# Tuning a nanobody against Yarrowia YALI0D11125p

The target is YALI0D11125p from Yarrowia: MSFPTTPRINSGLLGDFYGKTVRIIGKVESQDGEIVNLDANGPVKVKSDGSDYVVGHFYEVVGKVEGSDQIVGLTATDFGENINPEQVKKLVGYCQKFPSVFGEA

The starting nanobody, numbered sequentially rather than by an antibody scheme: EVQLVESGGGLVQTGGSLRLSCTASGSIFSKGTTGWYRQVPGTQYELVAGINHVGKTGYEDSVKGRFTISRDNAKNTLYLQMNSLKPEDTGMYYCAGFNSRYLTYSWGQGTQVTVSS

A model of the two together, with the target as the first chain:
Amino acid sequence: MSFPTTPRINSGLLGDFYGKTVRIIGKVESQDGEIVNLDANGPVKVKSDGSDYVVGHFYEVVGKVEGSDQIVGLTATDFGENINPEQVKKLVGYCQKFPSVFGEA
Amino acid sequence: EVQLVESGGGLVQTGGSLRLSCTASGSIFSKGTTGWYRQVPGTQYELVAGINHVGKTGYEDSVKGRFTISRDNAKNTLYLQMNSLKPEDTGMYYCAGFNSRYLTYSWGQGTQVTVSS
């Protein structure tokens, strides 16, 4: 059995992960058809599979990076409104600085 | 929500040692990414040492070689062994854990470590 690596990143890291599957935690700012606009310490466009996203909620989206500002969403989990964005920003920083601890098990 | 209680802080002279303990009310150390964080008042907290559910560890550069994180899953307890302490290590030390399935942090109330010159 293999365990694919899905690192947690934010908007500013998208360019480093082209073609990779990543995890992004962000707040939904709008949805225009299949395009979901997230704020994940910066803008991220998610091409959804037709799933409805709730504006104002935080989601963790697993998706494939397809550009400097966009991913193709594979799955998403709704975490509601009560997520601390400063803790998420720090978490992404820890994932980059300490990948063996905050990365894939 | 898991409750975390730290102990073992205190006043120690430069070059001394302390061992911090953190007891959890639930199974966080075998399931999450947990660690020790420190903060000088008026600053942001920073990770000192972390350990994930499979036992991999990581350390801030300024404590590598001096601090050792460990856990005892049977006792629901996380430890930080701090050797060769320096005045720069003074701060409030918090045990905390992140559960990625729920995007939740659980924090203890902290234990003060003061290293005198």
């Amino acid at each position: 059995m293999s365990f694919p690596t899905t690192p947690r990143i934010n908007s500013g890291l998208l360019g480093d992960f082209y073609g990779k599957t990543v995890r992004i935690i962000g707040k939904v700012e709008s949805q225009d058809g299949e395009i979901v606009n997230l704020d994940a310490n910066g803008p991220v466009k998610v091409k959804s599979d037709g799933s409805d996203y709730v504006v104002g909620h935080f989601y963790e989206v697993v998706g494939k990076v397809e550009g400097s500002d966009q991913i193709v969403g594979l799955t998403a989990t709704d975490f509601g409104e009560n997520i601390n964005p400063e803790q998420v920003k720090k978490l992404v920083g820890y994932c980059q600085k300490f990948p063996s601890v905050f990365g894939e098990a | 929500e898991v409750q975390l209680v730290e102990s073992g802080g205190g006043l120690v002279q430069t070059g001394g040692s302390l061992r911090l303990s953190c007891t959890a009310s639930g199974s966080i150390f075998s399931k999450g990414t947990t660690g020790w964080y420190r903060q000088v008042p008026g600053t942001q907290y920073e990770l000192v040492a972390g350990i994930n559910h499979v036992g991999k560890t990581g350390y801030e550069d300024s404590v590598k070689g001096r601090f050792t994180i460990s856990r005892d899953n049977a006792k629901n307890t996380l430890y930080l062994q701090m050797n060769s302490l320096k005045p720069e290590d003074t701060g409030m030390y918090y045990c905390a854990g992140f559960n990625s399935r729920y995007l939740t942090y659980s924090w203890g109330q902290g234990t003060q470590v003061t290293v005198s010159s």

All structures and binding outcomes here come from computational prediction, not from experiment.

## Design 1: G58L

Could G58L, in the binder's CDR2, weaken the interaction with the target?

Prediction: Yes, it likely weakens it greatly. The glycine only grazes target F98 and V101, and with leucine the binder cannot be placed reliably. There may be too little room for a side chain here. The starting sequence remains the template, the best design so far.

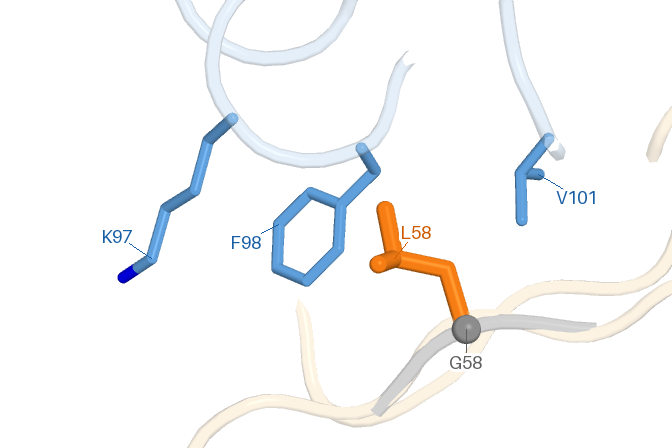
G58L laid onto the earlier pose near target K97, F98 and V101, with the old residue gray, the new one orange and the target's residues blue. Only one of the repeated predictions is pictured each time, with dashes for its possible hydrogen bonds; only those that persist from model to model count as bonds in the text.

## Design 2: T33I

What does T33I, in CDR1, do to binding?

Prediction: It enhances binding. Threonine rests against target V101 and F102, while isoleucine lies against F102 and A105. Replacing a hydroxyl with hydrocarbon probably suits these nonpolar neighbours. T33I joins the template.

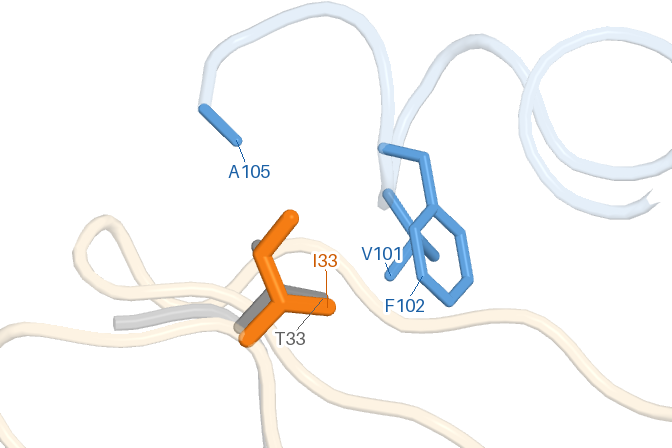
T33I beside target V101, F102 and A105.

## Design 3: Y105W

Could Y105W, in CDR3, cost the binder some of its grip?

Prediction: No, the grip tightens. Tyrosine leans only on target Q87, whereas tryptophan also reaches K90, L91, Y94 and F102. Its larger ring system seems to cover this helical surface better. Elsewhere, binder I33 picks up target V101, and binder L47 loses target F102. Y105W is carried forward.

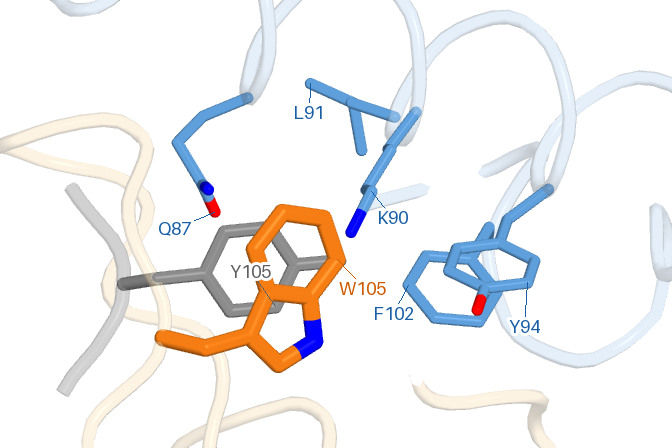
Y105W with target Q87, K90, L91, Y94 and F102.

## Design 4: N52V

Does N52V, in CDR2, improve binding to the target?

Prediction: No, it is roughly neutral. Asparagine hydrogen-bonds to the backbone of target S100 and V101 and sits against V101. Valine keeps only the packing, while binder F98 gains contact with target F102. The hydrogen bonds appear dispensable when the replacement is similarly compact. The template keeps N52.

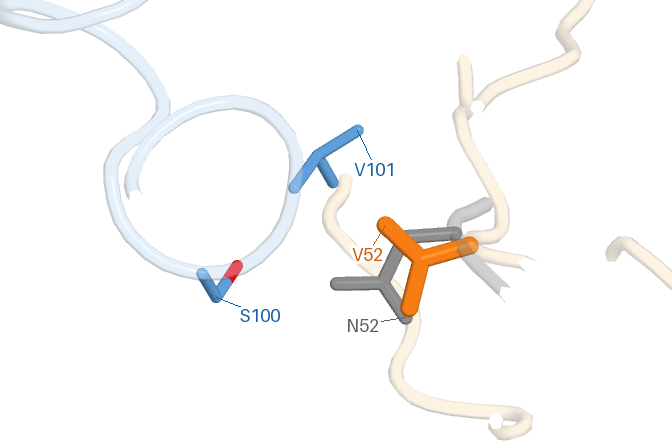
N52V next to target S100 and V101.

## Design 5: Y102D

Would Y102D, in CDR3, strengthen how the binder grips the target?

Prediction: No, it weakens the grip. Tyrosine just brushes target I83, and aspartate makes only faint contact with F79 and I83. Binder I33 also loses target V101, and binder W105 loses target K90. A negative charge may be unwelcome beside this hydrophobic patch. The template keeps Y102.

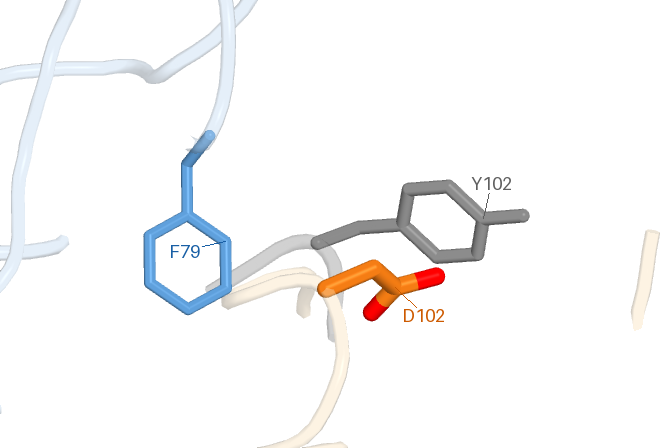
Y102D near target F79.

## Design 6: N52F

Is binding to the target lower or higher after N52F in CDR2?

Prediction: Much lower. Asparagine fits against the backbone of target S100 and V101, but phenylalanine leaves the complex without a dependable arrangement. Since valine gives up the same hydrogen bonds at little cost, the ring's bulk is the likelier problem. The mutation is dropped.

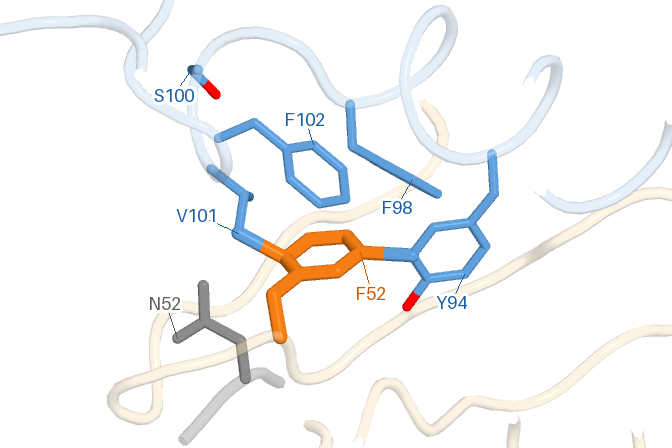
N52F with target Y94, F98, S100, V101 and F102.

## Design 7: S100T

Could S100T, in the binder's CDR3, weaken the interaction?

Prediction: Yes, it likely weakens it sharply. Serine skims target F79, and threonine lightly touches target R8, F79 and A105. Binder W105 even gains a hydrogen bond to the backbone of target Q87. These contacts do not explain so large a loss. The template is unchanged.

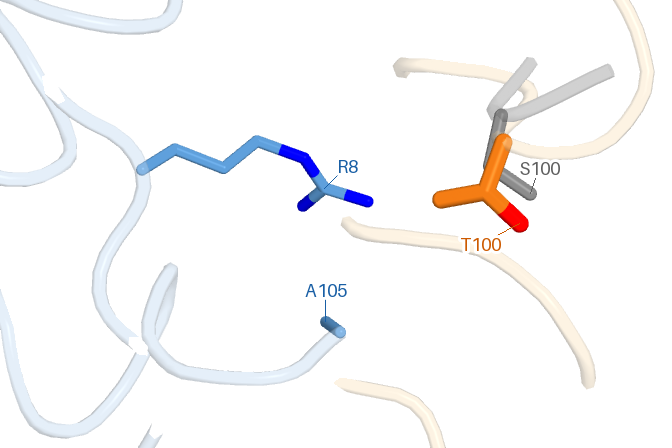
S100T near target R8 and A105.

## Design 8: S100N

What does S100N, at the same CDR3 position, do to binding?

Prediction: It impairs binding. Asparagine trades serine's faint contact with target F79 for a hydrogen bond to target R8, while binder W105 loses target K90. As both replacements fare poorly, the loop may depend on serine's small size to hold its shape. The template keeps serine.

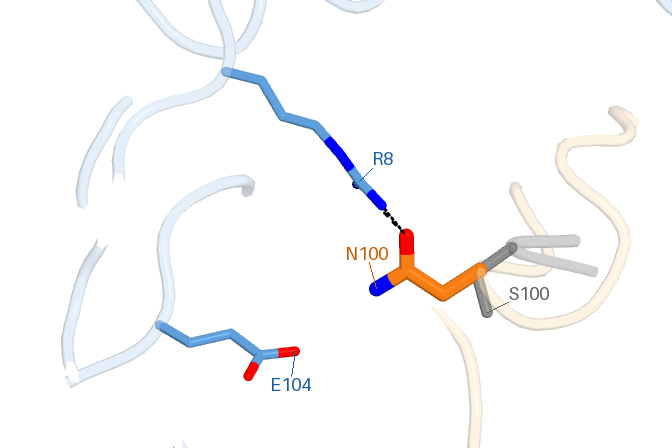
S100N with target R8 and E104.

## Design 9: I51W

Could I51W, in CDR2, cost the binder some of its grip?

Prediction: No, the grip stays about as before. Both side chains scarcely meet target V101, which may be why the added bulk is tolerated. Binder H53 gains contact with target E104, and binder F98 with target F102, without clear benefit. I51W is not adopted.

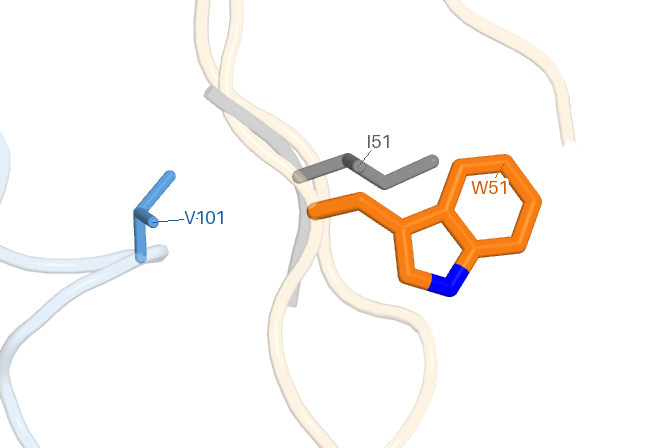
I51W near target V101.

## Design 10: L103D

Does L103D, in CDR3, improve binding to the target?

Prediction: No, it makes binding far worse. Leucine nestles against target I25, F79 and I83, and with aspartate no trustworthy bound position emerges. Burying a carboxylate among these nonpolar residues would strip away its water with little in return, a plausible cause. The template keeps L103.

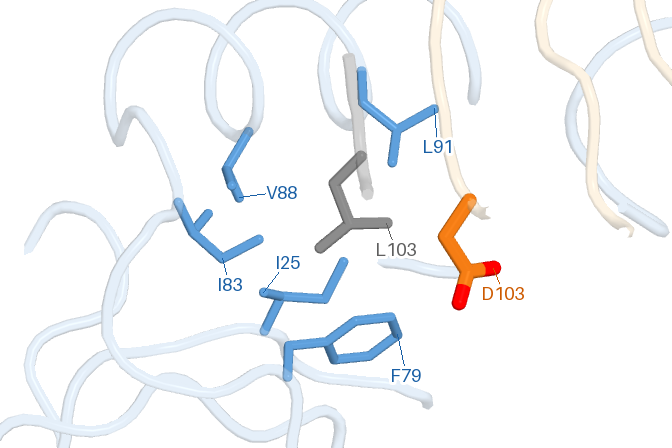
L103D laid onto the earlier pose, with target I25, F79, I83, V88 and L91.

## Design 11: L103Y

Would L103Y strengthen the binder's hold on the target?

Prediction: No, it weakens the hold. Tyrosine retains leucine's contacts with target I25, F79 and I83, adds packing against E60 and L91, and hydrogen-bonds to R8 and E60.

The rest of the interface shifts, however. Binder Y45 gains a backbone hydrogen bond to target K90 and binder L47 regains target F102, but binder I33 loses target V101 and binder W105 loses target K90 and F102. Fitting the long ring may disturb better packing elsewhere. The template stands.

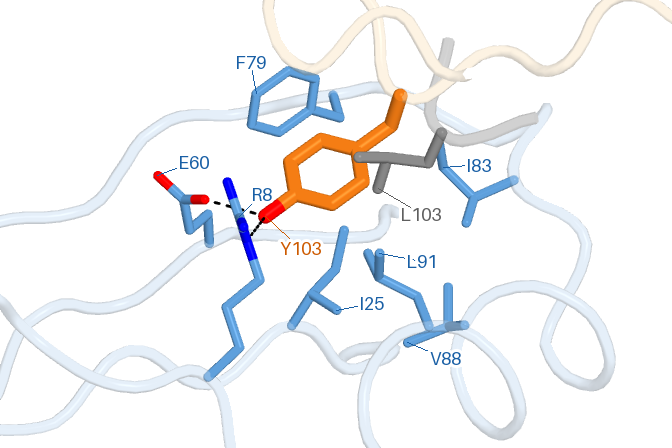
L103Y among target R8, I25, E60, F79, I83, V88 and L91.

## Design 12: N52Y, K56L and R101V

Is binding lower or higher after N52Y and K56L in CDR2, together with R101V in CDR3?

Prediction: Far lower. In the template, binder N52 bonds to the backbone of target S100 and V101, binder K56 grazes target S100, V101 and E104, and binder R101 grazes target F79. The triple mutant finds no convincing placement. An aromatic ring at position 52 is a suspect, given N52F, but this design cannot separate the mutations. None is kept.

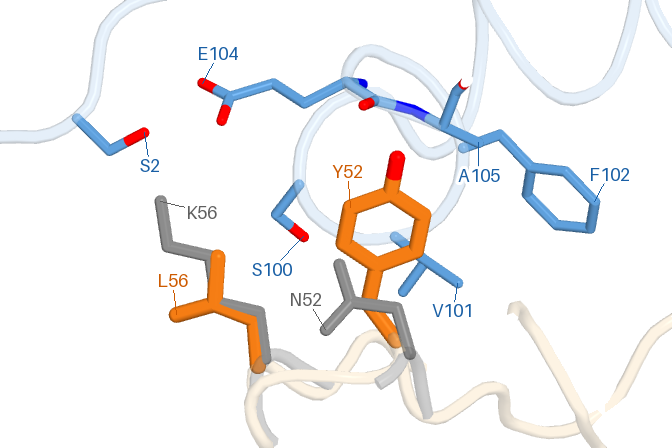
N52Y and K56L laid onto the earlier pose, with target S2, S100, V101, F102, E104 and A105.

## Design 13: W105F

Could W105F, in CDR3, weaken the interaction with the target?

Prediction: Yes, it likely weakens it severely. Phenylalanine keeps target Y94 and F102 and makes a backbone hydrogen bond to Q87, but gives up tryptophan's packing against Q87, K90 and L91. Binder L47 regains target F102. As with the original tyrosine, a single ring seems too small to span this surface. W105 stays.

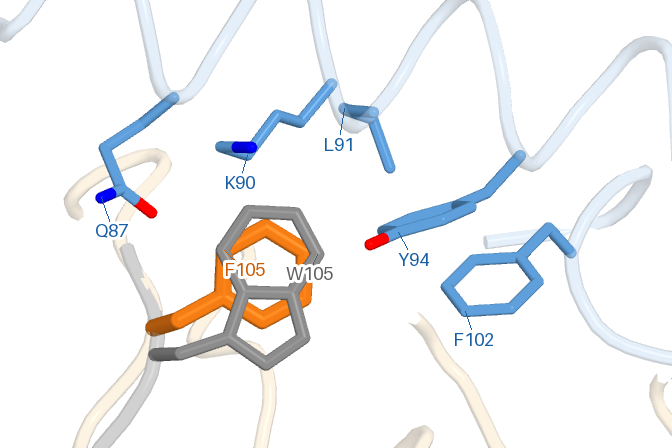
W105F with target Q87, K90, L91, Y94 and F102.

## Design 14: I28P, K56R and L103I

What do I28P in CDR1, K56R in CDR2 and L103I in CDR3 together do to binding?

Prediction: They enhance binding. Binder position 28 has no lasting contact with the target before or after, and arginine at 56, like lysine, only brushes target S100, V101 and E104. Isoleucine at 103 holds on to target I25, F79 and I83 and extends to the helix at Q87, V88 and L91. Target F102 now meets binder F98 instead of W105.

The broader packing suggests that L103I contributes, but no design tests it alone, so the gain belongs to the combination. All three mutations enter the template.

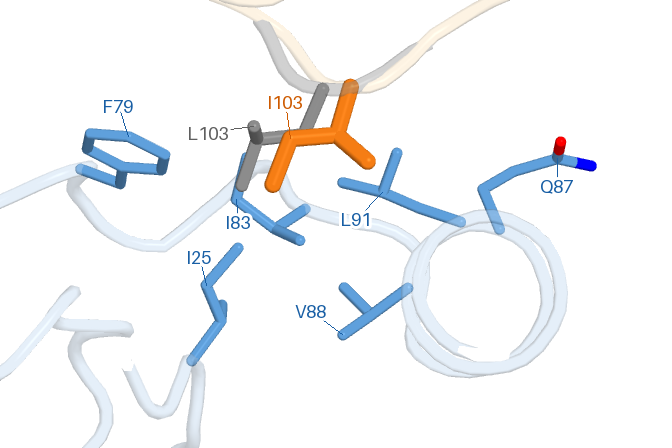
L103I among target I25, F79, I83, Q87, V88 and L91.

## Design 15: I103T

Could I103T, in CDR3, cost the binder some of its grip?

Prediction: Yes, the grip loosens greatly. Threonine is branched like isoleucine, but smaller and polar. It keeps target Q87, V88 and L91 while losing I25, F79 and I83. Binder R101 settles against target F79, and binder W105 loses target K90. The hydrophobic pocket is probably left underfilled. The template keeps I103.

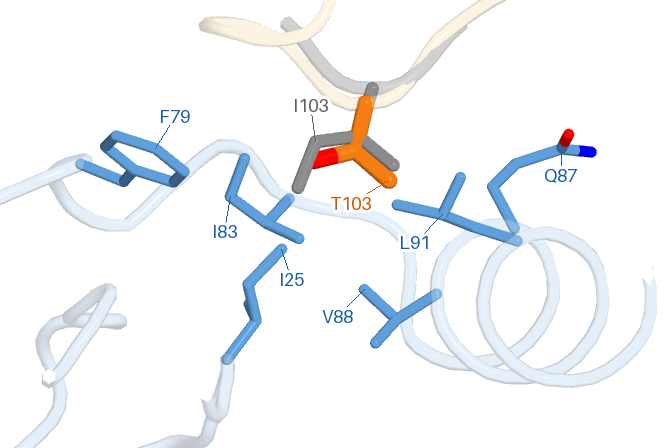
I103T with target I25, F79, I83, Q87, V88 and L91.

## Design 16: I103Y

Does I103Y improve binding to the target?

Prediction: No, it makes binding much worse. Tyrosine again hydrogen-bonds to target R8 and E60 and lies against I25, E60, F79, I83 and L91, but it misses isoleucine's contacts with Q87 and V88. Binder F98 loses target F102, and binder W105 loses target K90. Shape apparently matters more here than added polar bonds. The mutation is set aside.

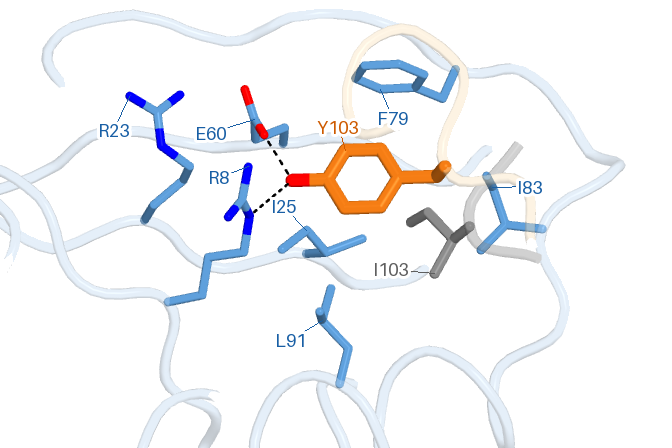
I103Y among target R8, R23, I25, E60, F79, I83 and L91.

## Design 17: R56N

Would R56N, in CDR2, strengthen how the binder grips the target?

Prediction: No, binding stays roughly where it was. Arginine hovers at the edge of target S100, V101 and E104, while asparagine rests on target F3. A positive charge seems unnecessary at this position. The template keeps R56.

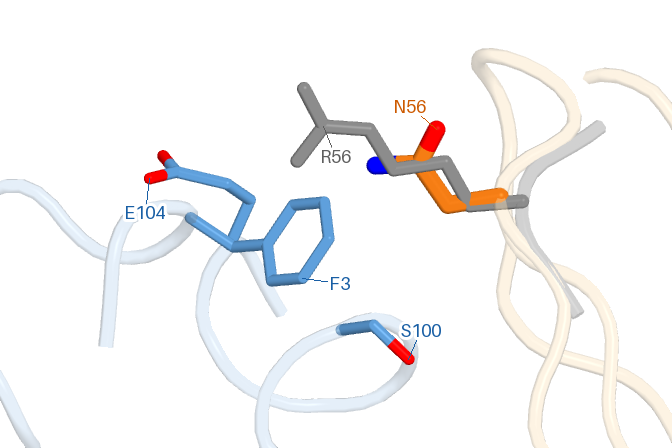
R56N near target F3, S100 and E104.

## The final template and what the target wants

Design 14 is the best overall. It carries I28P, T33I, K56R, L103I and Y105W, and is predicted to bind far better than the starting nanobody, through a confidently modelled interface.

Its sequence: EVQLVESGGGLVQTGGSLRLSCTASGSPFSKGITGWYRQVPGTQYELVAGINHVGRTGYEDSVKGRFTISRDNAKNTLYLQMNSLKPEDTGMYYCAGFNSRYITWSWGQGTQVTVSS

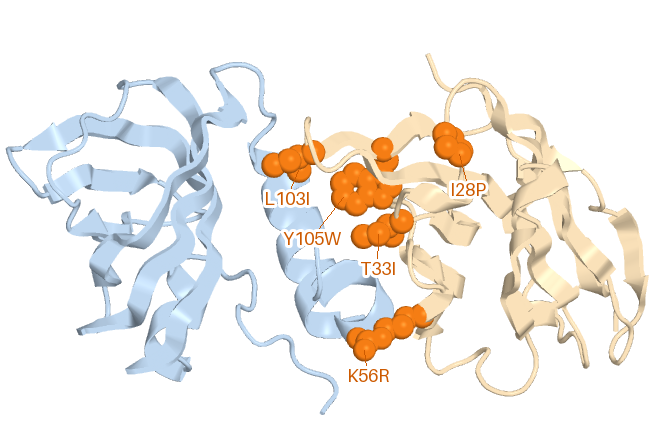
The whole final complex, with the target pale blue, the binder pale orange and the side chains that differ from the start as orange spheres.

The predictions favor well-fitted hydrophobic packing, led by CDR3. Binder position 103 prefers a branched aliphatic side chain, with isoleucine in the best design filling the pocket of target I25, F79, I83, Q87, V88 and L91. Binder position 105 prefers tryptophan, spread along the target helix from Q87 to Y94.

Around target V101 and F102, they favor isoleucine at binder position 33 and a compact residue, asparagine or valine, at 52. Binder Y37 and L47 against target Y94, binder F98 against target L91 and F102, and a backbone hydrogen bond from binder T57 to target S100 support the modelled interface, though no mutation tests them.

The predictions argue against aspartate, threonine or tyrosine at binder position 103, a smaller ring at 105, aromatic bulk at 52, leucine at 58 and aspartate at 102. They also favor keeping the binder's S100, while positions 51 and 56 look more forgiving. On this target, a new hydrogen bond is a poor reason to give up snug nonpolar packing.